The target is a bacterial DUF86 domain-containing protein.

Target sequence: MPRDYRVFIDDILDAITQISEYTSGYDIYAFAKDRKTMDAVIRNLEIIGEAAKHLPEEIRNLSPHIEWHKIVGLRNILIHEYFGINVEIIWDVIVNKLEPLKVACLTIMGQLNK

Starting binder: PPLPPSAVANVALFALLYGDPSDDEMDRVIEAAKRGEPVDFSFLSPEDEEKGRALYERLRREAQ

All structures and outcomes here are model predictions, and none has been checked by experiment.

## Round 1: A9V, L16R, G19V

Together, A9V, L16R and G19V sharply decreased the binder's predicted affinity. In its first helix, A9 had grazed the target's I77, E81 and I85, while L16 lay against K70, G73, L74 and I77. The backbones of L16 and loop residue G19 had hydrogen-bonded to target K70. The variant could not be placed reliably. Charge on a largely nonpolar patch or a stiffer loop might explain that, but the starting design stayed either way.

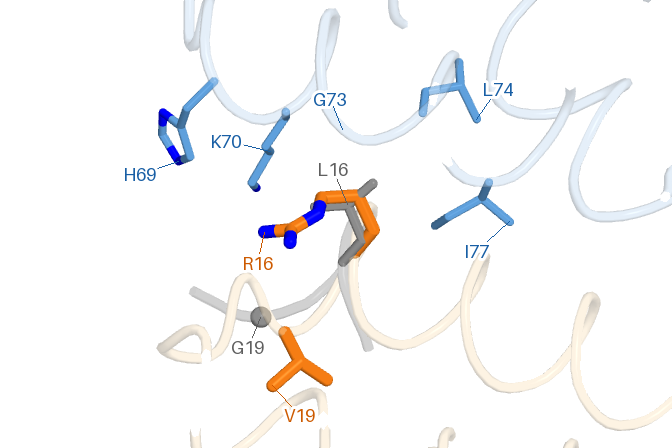
L16R and G19V near target H69, K70, G73, L74 and I77, with old side chains gray, new ones orange and target residues blue. Here and below, any dashes link polar atoms that lie close in one sampled model; a bond that most other predictions lack is treated as absent in the text.

## Round 2: F14K, L55M, E57A

For F14K, L55M and E57A, the modelled result was a gain in binding, and this became the working design. K14 brushed target I89 just as F14 had. In the third helix, M55 gave up leucine's faint touch on target N86, and position 57 made no lasting contact before or after. Elsewhere, binder L13, L17 and D20 lost interactions with target L74, K70 and H69, respectively, so the contacts don't explain the gain.

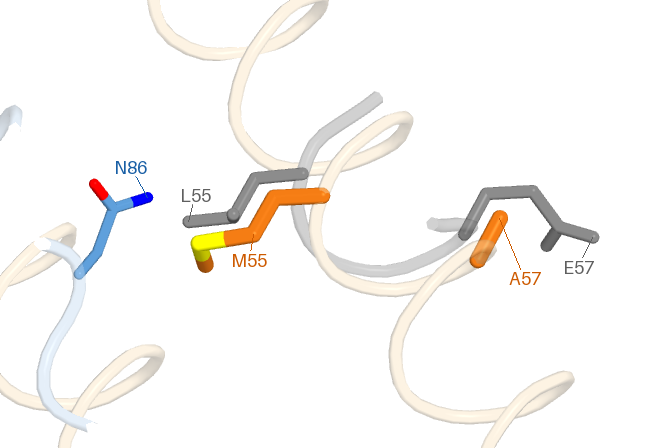
L55M and E57A, shown with target N86.

## Round 3: S6H, A12Y, Y18I

Against the working design, S6H, A12Y and Y18I came out far worse in prediction and were dropped. Along the first helix, S6 had rested on target E81 and G84, A12 on I77, and Y18 on D92, to which it also hydrogen-bonded. No dependable complex emerged. Rings may have crowded the sites of two small residues, and isoleucine has no hydroxyl to offer D92.

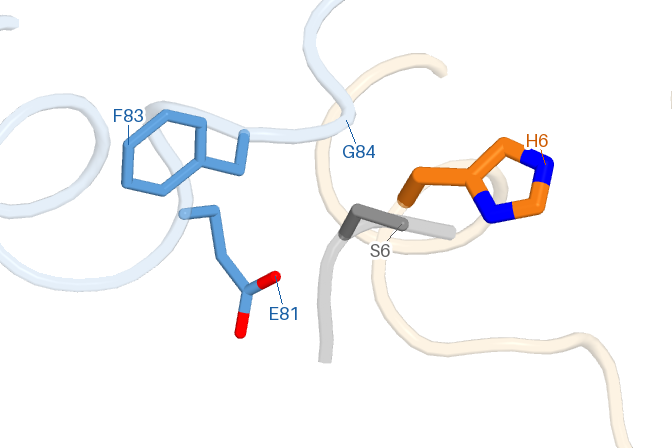
S6H beside target E81, F83 and G84.

## Round 4: K14E, L16F, L17Q

With K14E, L16F and L17Q, the complex was predicted to form much less readily, so none was kept. L16 had covered the target patch around G73 and I77, K14 had skimmed I89, and L17 had lightly met K70, I89 and V93. The new binding arrangement was uncertain. Plausibly, phenylalanine fitted poorly or glutamine was too polar for its mostly greasy neighbours.

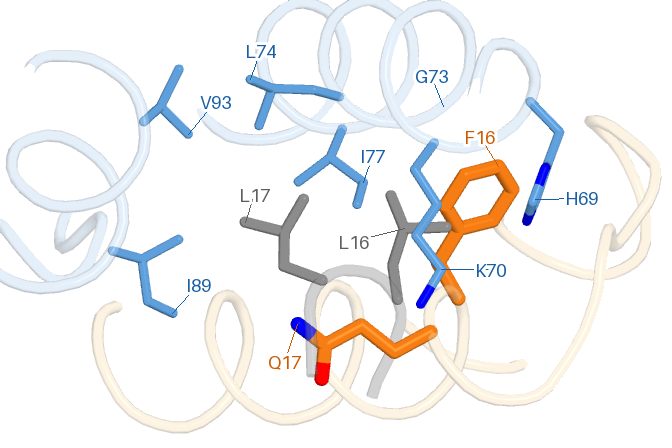
L16F and L17Q among target K70, G73, L74, I77, I89 and V93.

## Round 5: I30V

Next came I30V, which helped predicted binding and joined the working design. Neither side chain at this second-helix position engaged the target consistently. Removing a methyl group may have eased the binder's own packing, but the interface offered no explanation.

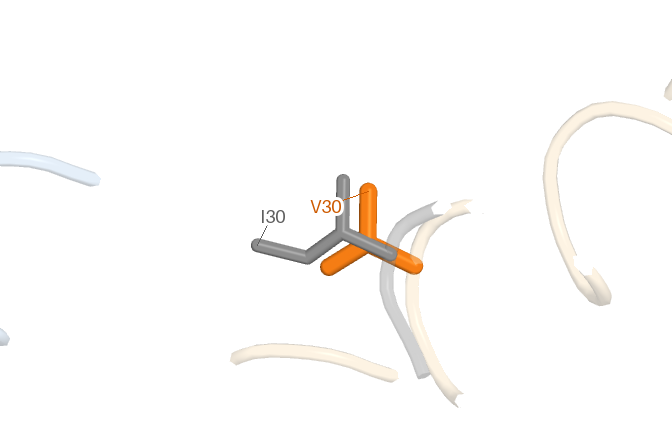
I30V, with no target residue near enough to draw.

## Round 6: L17V, L59H

Carrying L17V and L59H, the binder was predicted to be stronger, and both were kept. L17 had only grazed target K70, L74, I89 and V93, whereas V17 settled against I89 and V93. Binder L13 also gained contact with target L78, and K14 with I89. Position 59, in the third helix, stayed off the interface. The shorter valine may have let the first helix seat better, though it was not tested alone.

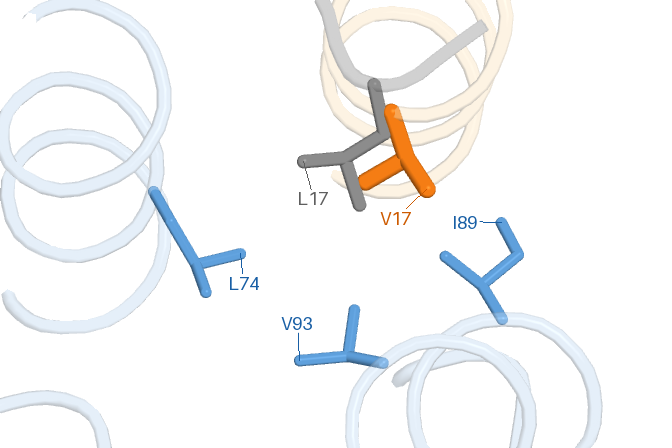
L17V facing target L74, I89 and V93.

## Round 7: D48Q

D48Q left predicted affinity about where it was and was not adopted. Neither the acid nor the neutral amide at this third-helix site held on to the target. Binder M55 picked up contact with target N86, to no evident benefit.

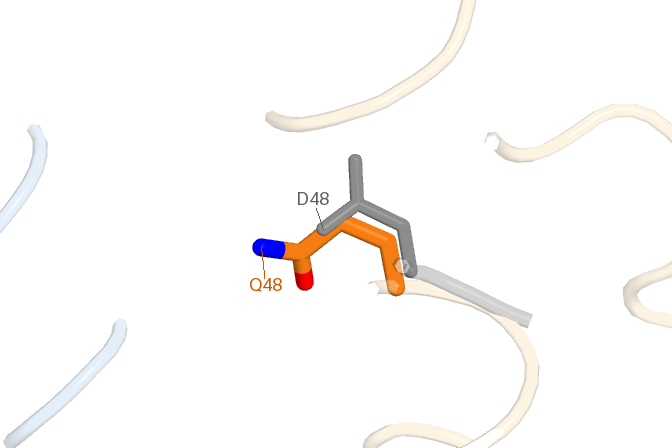
D48Q, with no target residue within drawing range.

## Round 8: S6A, R53E

The computed result for S6A with R53E was a large loss in binding, and the pair was discarded. A6 lay against target E81 and G84 as serine had, and position 53 in the third helix had no persistent contact in either form. The contacts don't account for the loss, although reversing a charge could have disturbed the binder itself.

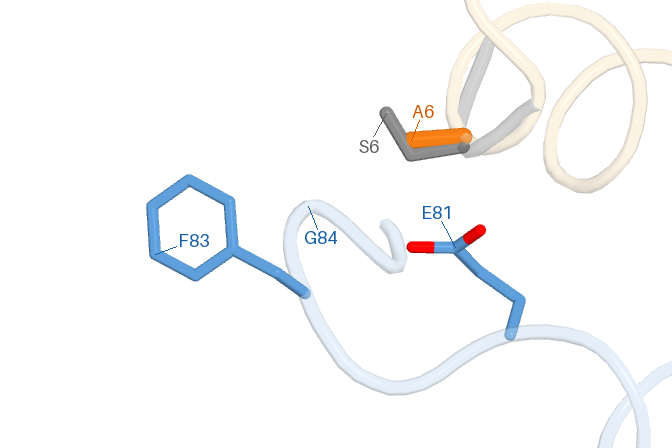
S6A next to target E81, F83 and G84.

## Round 9: P5V

Compared with the working design, P5V was predicted to be much worse and was set aside. At the start of the first helix, proline had just reached target E81, and valine pressed against it more fully. More contact was therefore no advantage. Proline's constrained backbone may have helped to start and position the helix.

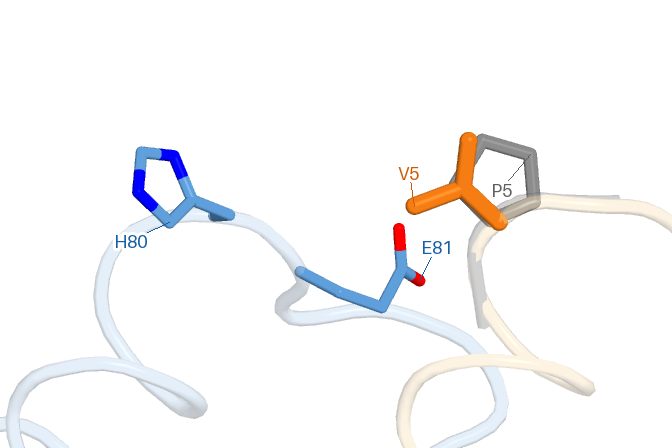
P5V alongside target H80 and E81.

## Round 10: D20W

After D20W, the modelled complex formed far less readily, so aspartate stayed. In the working design, this loop residue hydrogen-bonded to target H69, while the tryptophan variant had no trustworthy placement. A bulky ring cannot stand in for a short carboxylate, and it may also have upset the loop beside target K70.

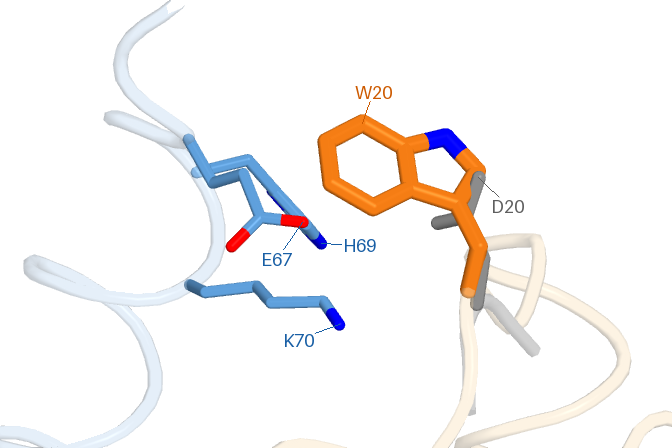
D20W near target E67, H69 and K70.

## Round 11: S6I, A9Y, L13W

Then came S6I, A9Y and L13W, which badly hurt predicted binding and were rejected. S6 and A9 had faced the target around E81, and L13 had nestled among I77, L78, I85 and I89. The variant's position on the target was unresolved. All three substitutions added bulk to one helical face, so crowding seemed likely.

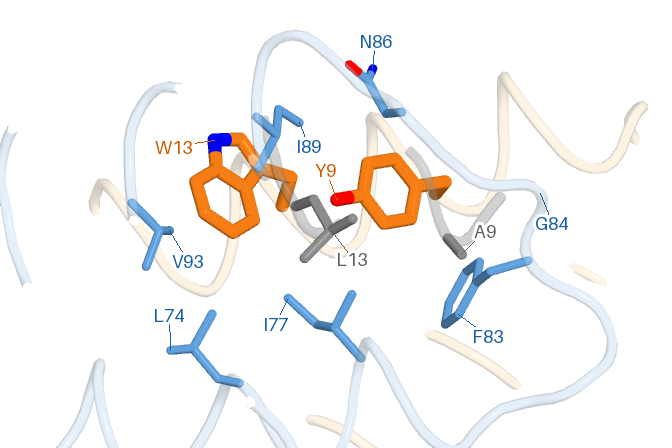
L13W and A9Y with target L74, I77, F83, G84, N86, I89 and V93.

## Round 12: K14E, Y18F, D20A

With K14E, Y18F and D20A, the binder was expected to be far weaker, and the working design stood. K14 and Y18 had leaned on target I89, with Y18 hydrogen-bonded to D92 and D20 to H69. No convincing complex was found. The substitutions removed both hydrogen-bonding groups and put an acid near the target's acidic E88 and D92, any of which could have contributed.

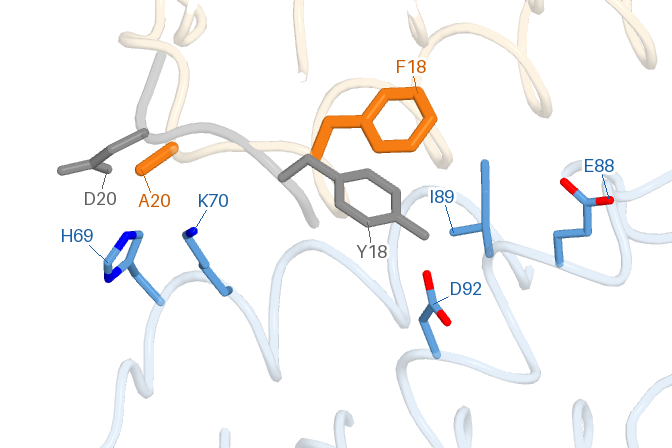
Y18F and D20A laid onto the earlier design's pose, near target H69, K70, E88, I89 and D92.

## Round 13: K14Y

K14Y decreased the predicted affinity and was not retained. Tyrosine sat against target I89 as lysine had, but neighbouring binder L13 lost its contacts with target L78 and I85. The ring may have nudged the helix out of place, and the lost positive charge may have mattered too.

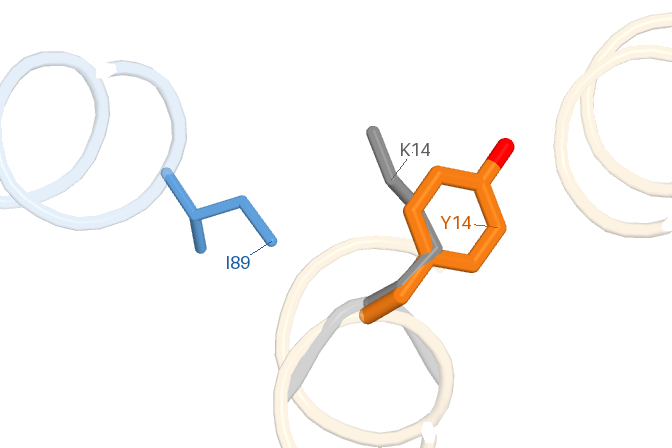
K14Y beside target I89.

## Round 14: A9D, D20E

For A9D and D20E, the prediction was a heavy loss in binding, and neither went forward. A9 had lightly touched target I77, E81 and I85, and D20 had bonded to H69. The variant lacked a reliable binding mode. Aspartate probably suited neither the isoleucines nor the like charge of E81, while glutamate's extra length may have misplaced the loop's carboxylate.

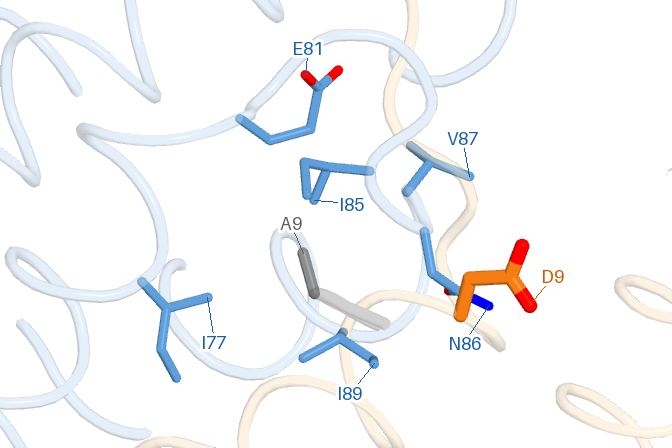
A9D laid onto the earlier design's pose, near target I77, E81, I85 and N86.

## Round 15: S6A, D27R, D48Q

Set against the working design, S6A, D27R and D48Q were predicted to be better, and all were adopted. A6 kept serine's contact with target G84 but not with E81. Positions 27 and 48, in the second and third helices, remained off the interface. Alanine's helix preference or a less negative binder might have helped, though D48Q alone had been neutral. Since S6A was tolerated here, R53E became the likelier cause of the loss in round 8.

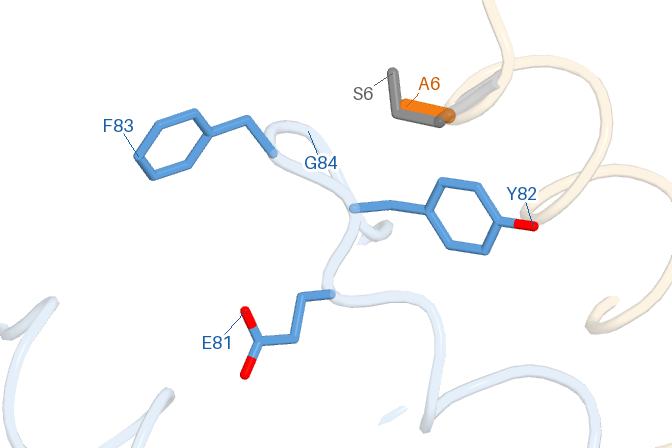
S6A by target E81, Y82, F83 and G84.

## Round 16: N10Q, L16A, Y18W

Given N10Q, L16A and Y18W, the complex was expected to form much less readily, and they were abandoned. Binder N10 had hydrogen-bonded to the backbone of target G84 and N86, L16 had covered the patch around I77, and Y18 had bonded to D92. The variant could not be positioned with any certainty. A longer amide, a shrunken hydrophobe and a missing hydroxyl were all plausible causes.

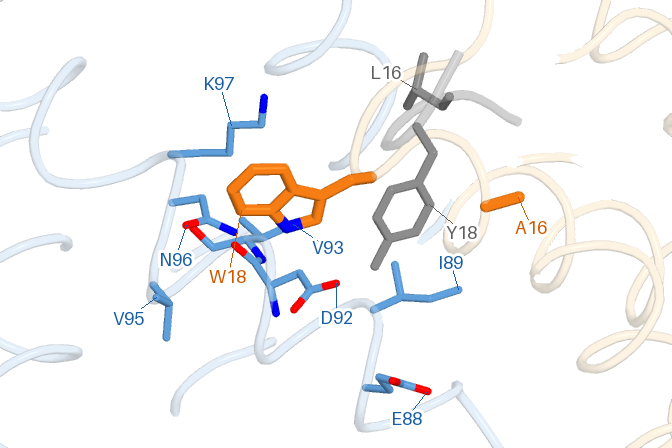
L16A and Y18W laid onto the earlier design's pose, with target E88, I89, D92 and V93.

## Round 17: A6S, V17L, R53E

Next were A6S, V17L and R53E, which greatly hurt predicted binding and were left out. A6 had touched target G84, V17 had fitted against I89 and V93, and R53 had no regular target partner. No credible complex resulted. Serine and leucine had both appeared in earlier working designs, so suspicion again fell on R53E, without isolating it.

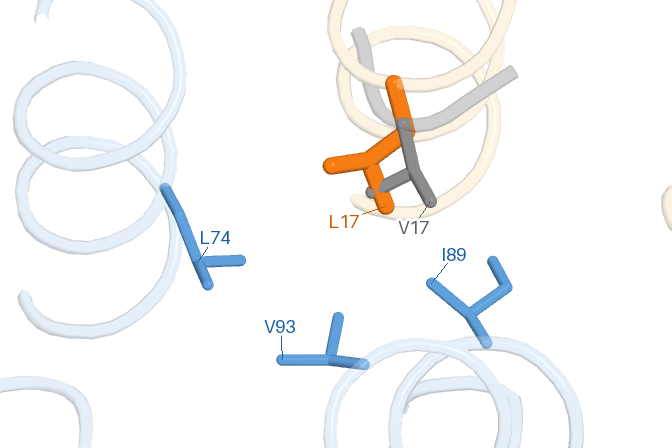
V17L opposite target L74, I89 and V93.

## Round 18: A6S, N10S, M55L

Carrying A6S, N10S and M55L, the binder was predicted to be much weaker, so the working design was unchanged. S10 kept the hydrogen bond to target N86's backbone but lost the one to G84, along with asparagine's packing against I85 and N86. L55 reached N86 only faintly, while S6 added a bond to target F83's backbone.

The first helix also seemed to shift: binder P5 and A9 left target Y82 for E81 and I85, respectively, and L13 traded L78 for L74. Serine was perhaps too short to replace N10, though the reversions may share the blame.

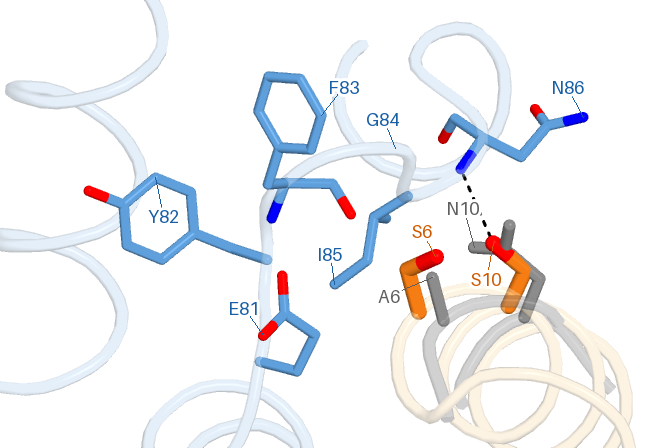
N10S and A6S along target E81, Y82, F83, G84, I85 and N86.

## Round 19: K14V

K14V lowered the binder's predicted affinity and was not kept. Lysine had lain against target I89, which valine scarcely reached. With tyrosine also worse, the site seemed to prefer a long, flexible, positive side chain to a simply hydrophobic one.

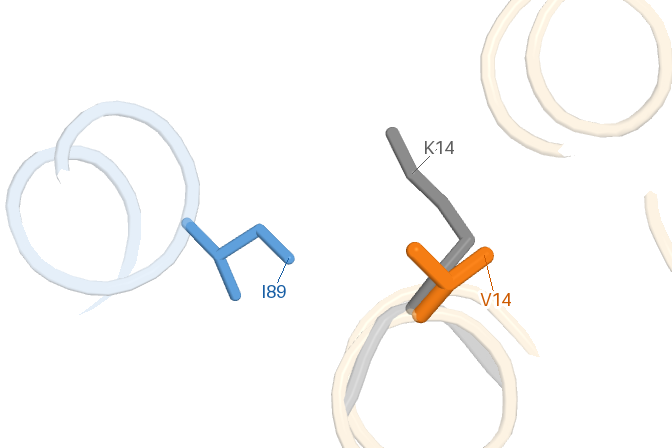
K14V next to target I89.

## The final design and what the target favors

The best design overall came from round 15 and carried S6A, F14K, L17V, D27R, I30V, D48Q, L55M, E57A and L59H. It was predicted to bind far better than the starting binder, with a confidently modelled interface.

Final binder: PPLPPAAVANVALKALVYGDPSDDEMRRVVEAAKRGEPVDFSFLSPEQEEKGRAMYARHRREAQ

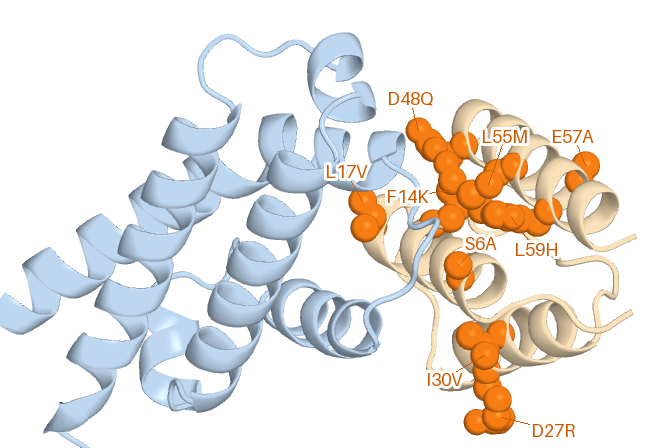
The final complex, with the target pale blue, the binder pale orange and side chains that differ from the start as orange spheres.

The predictions favor an interface carried by the binder's first helix. Its nonpolar centre is L13 against target I77, L78, I85 and I89, L16 against the patch from K70 to I77, and the compact V17 against I89 and V93. Small residues suit binder positions 6, 9 and 12, which face target G84, Y82 and I77.

Around that centre, the models favor binder N10 bonding to the backbone of target G84 and N86, Y18 bonding to D92, and the backbones of L16 and G19 bonding to K70. From the third helix, K51 forms a salt bridge with target E88, and M55 meets N86.

Single substitutions give the firmest support for keeping binder P5, K14, V30 and D20, although D20's bond to target H69 was not evident in the final model. Combined substitutions argue more tentatively against extra bulk on the binding face, acids at binder positions 9, 14 and 53, and replacing N10, L16 or Y18.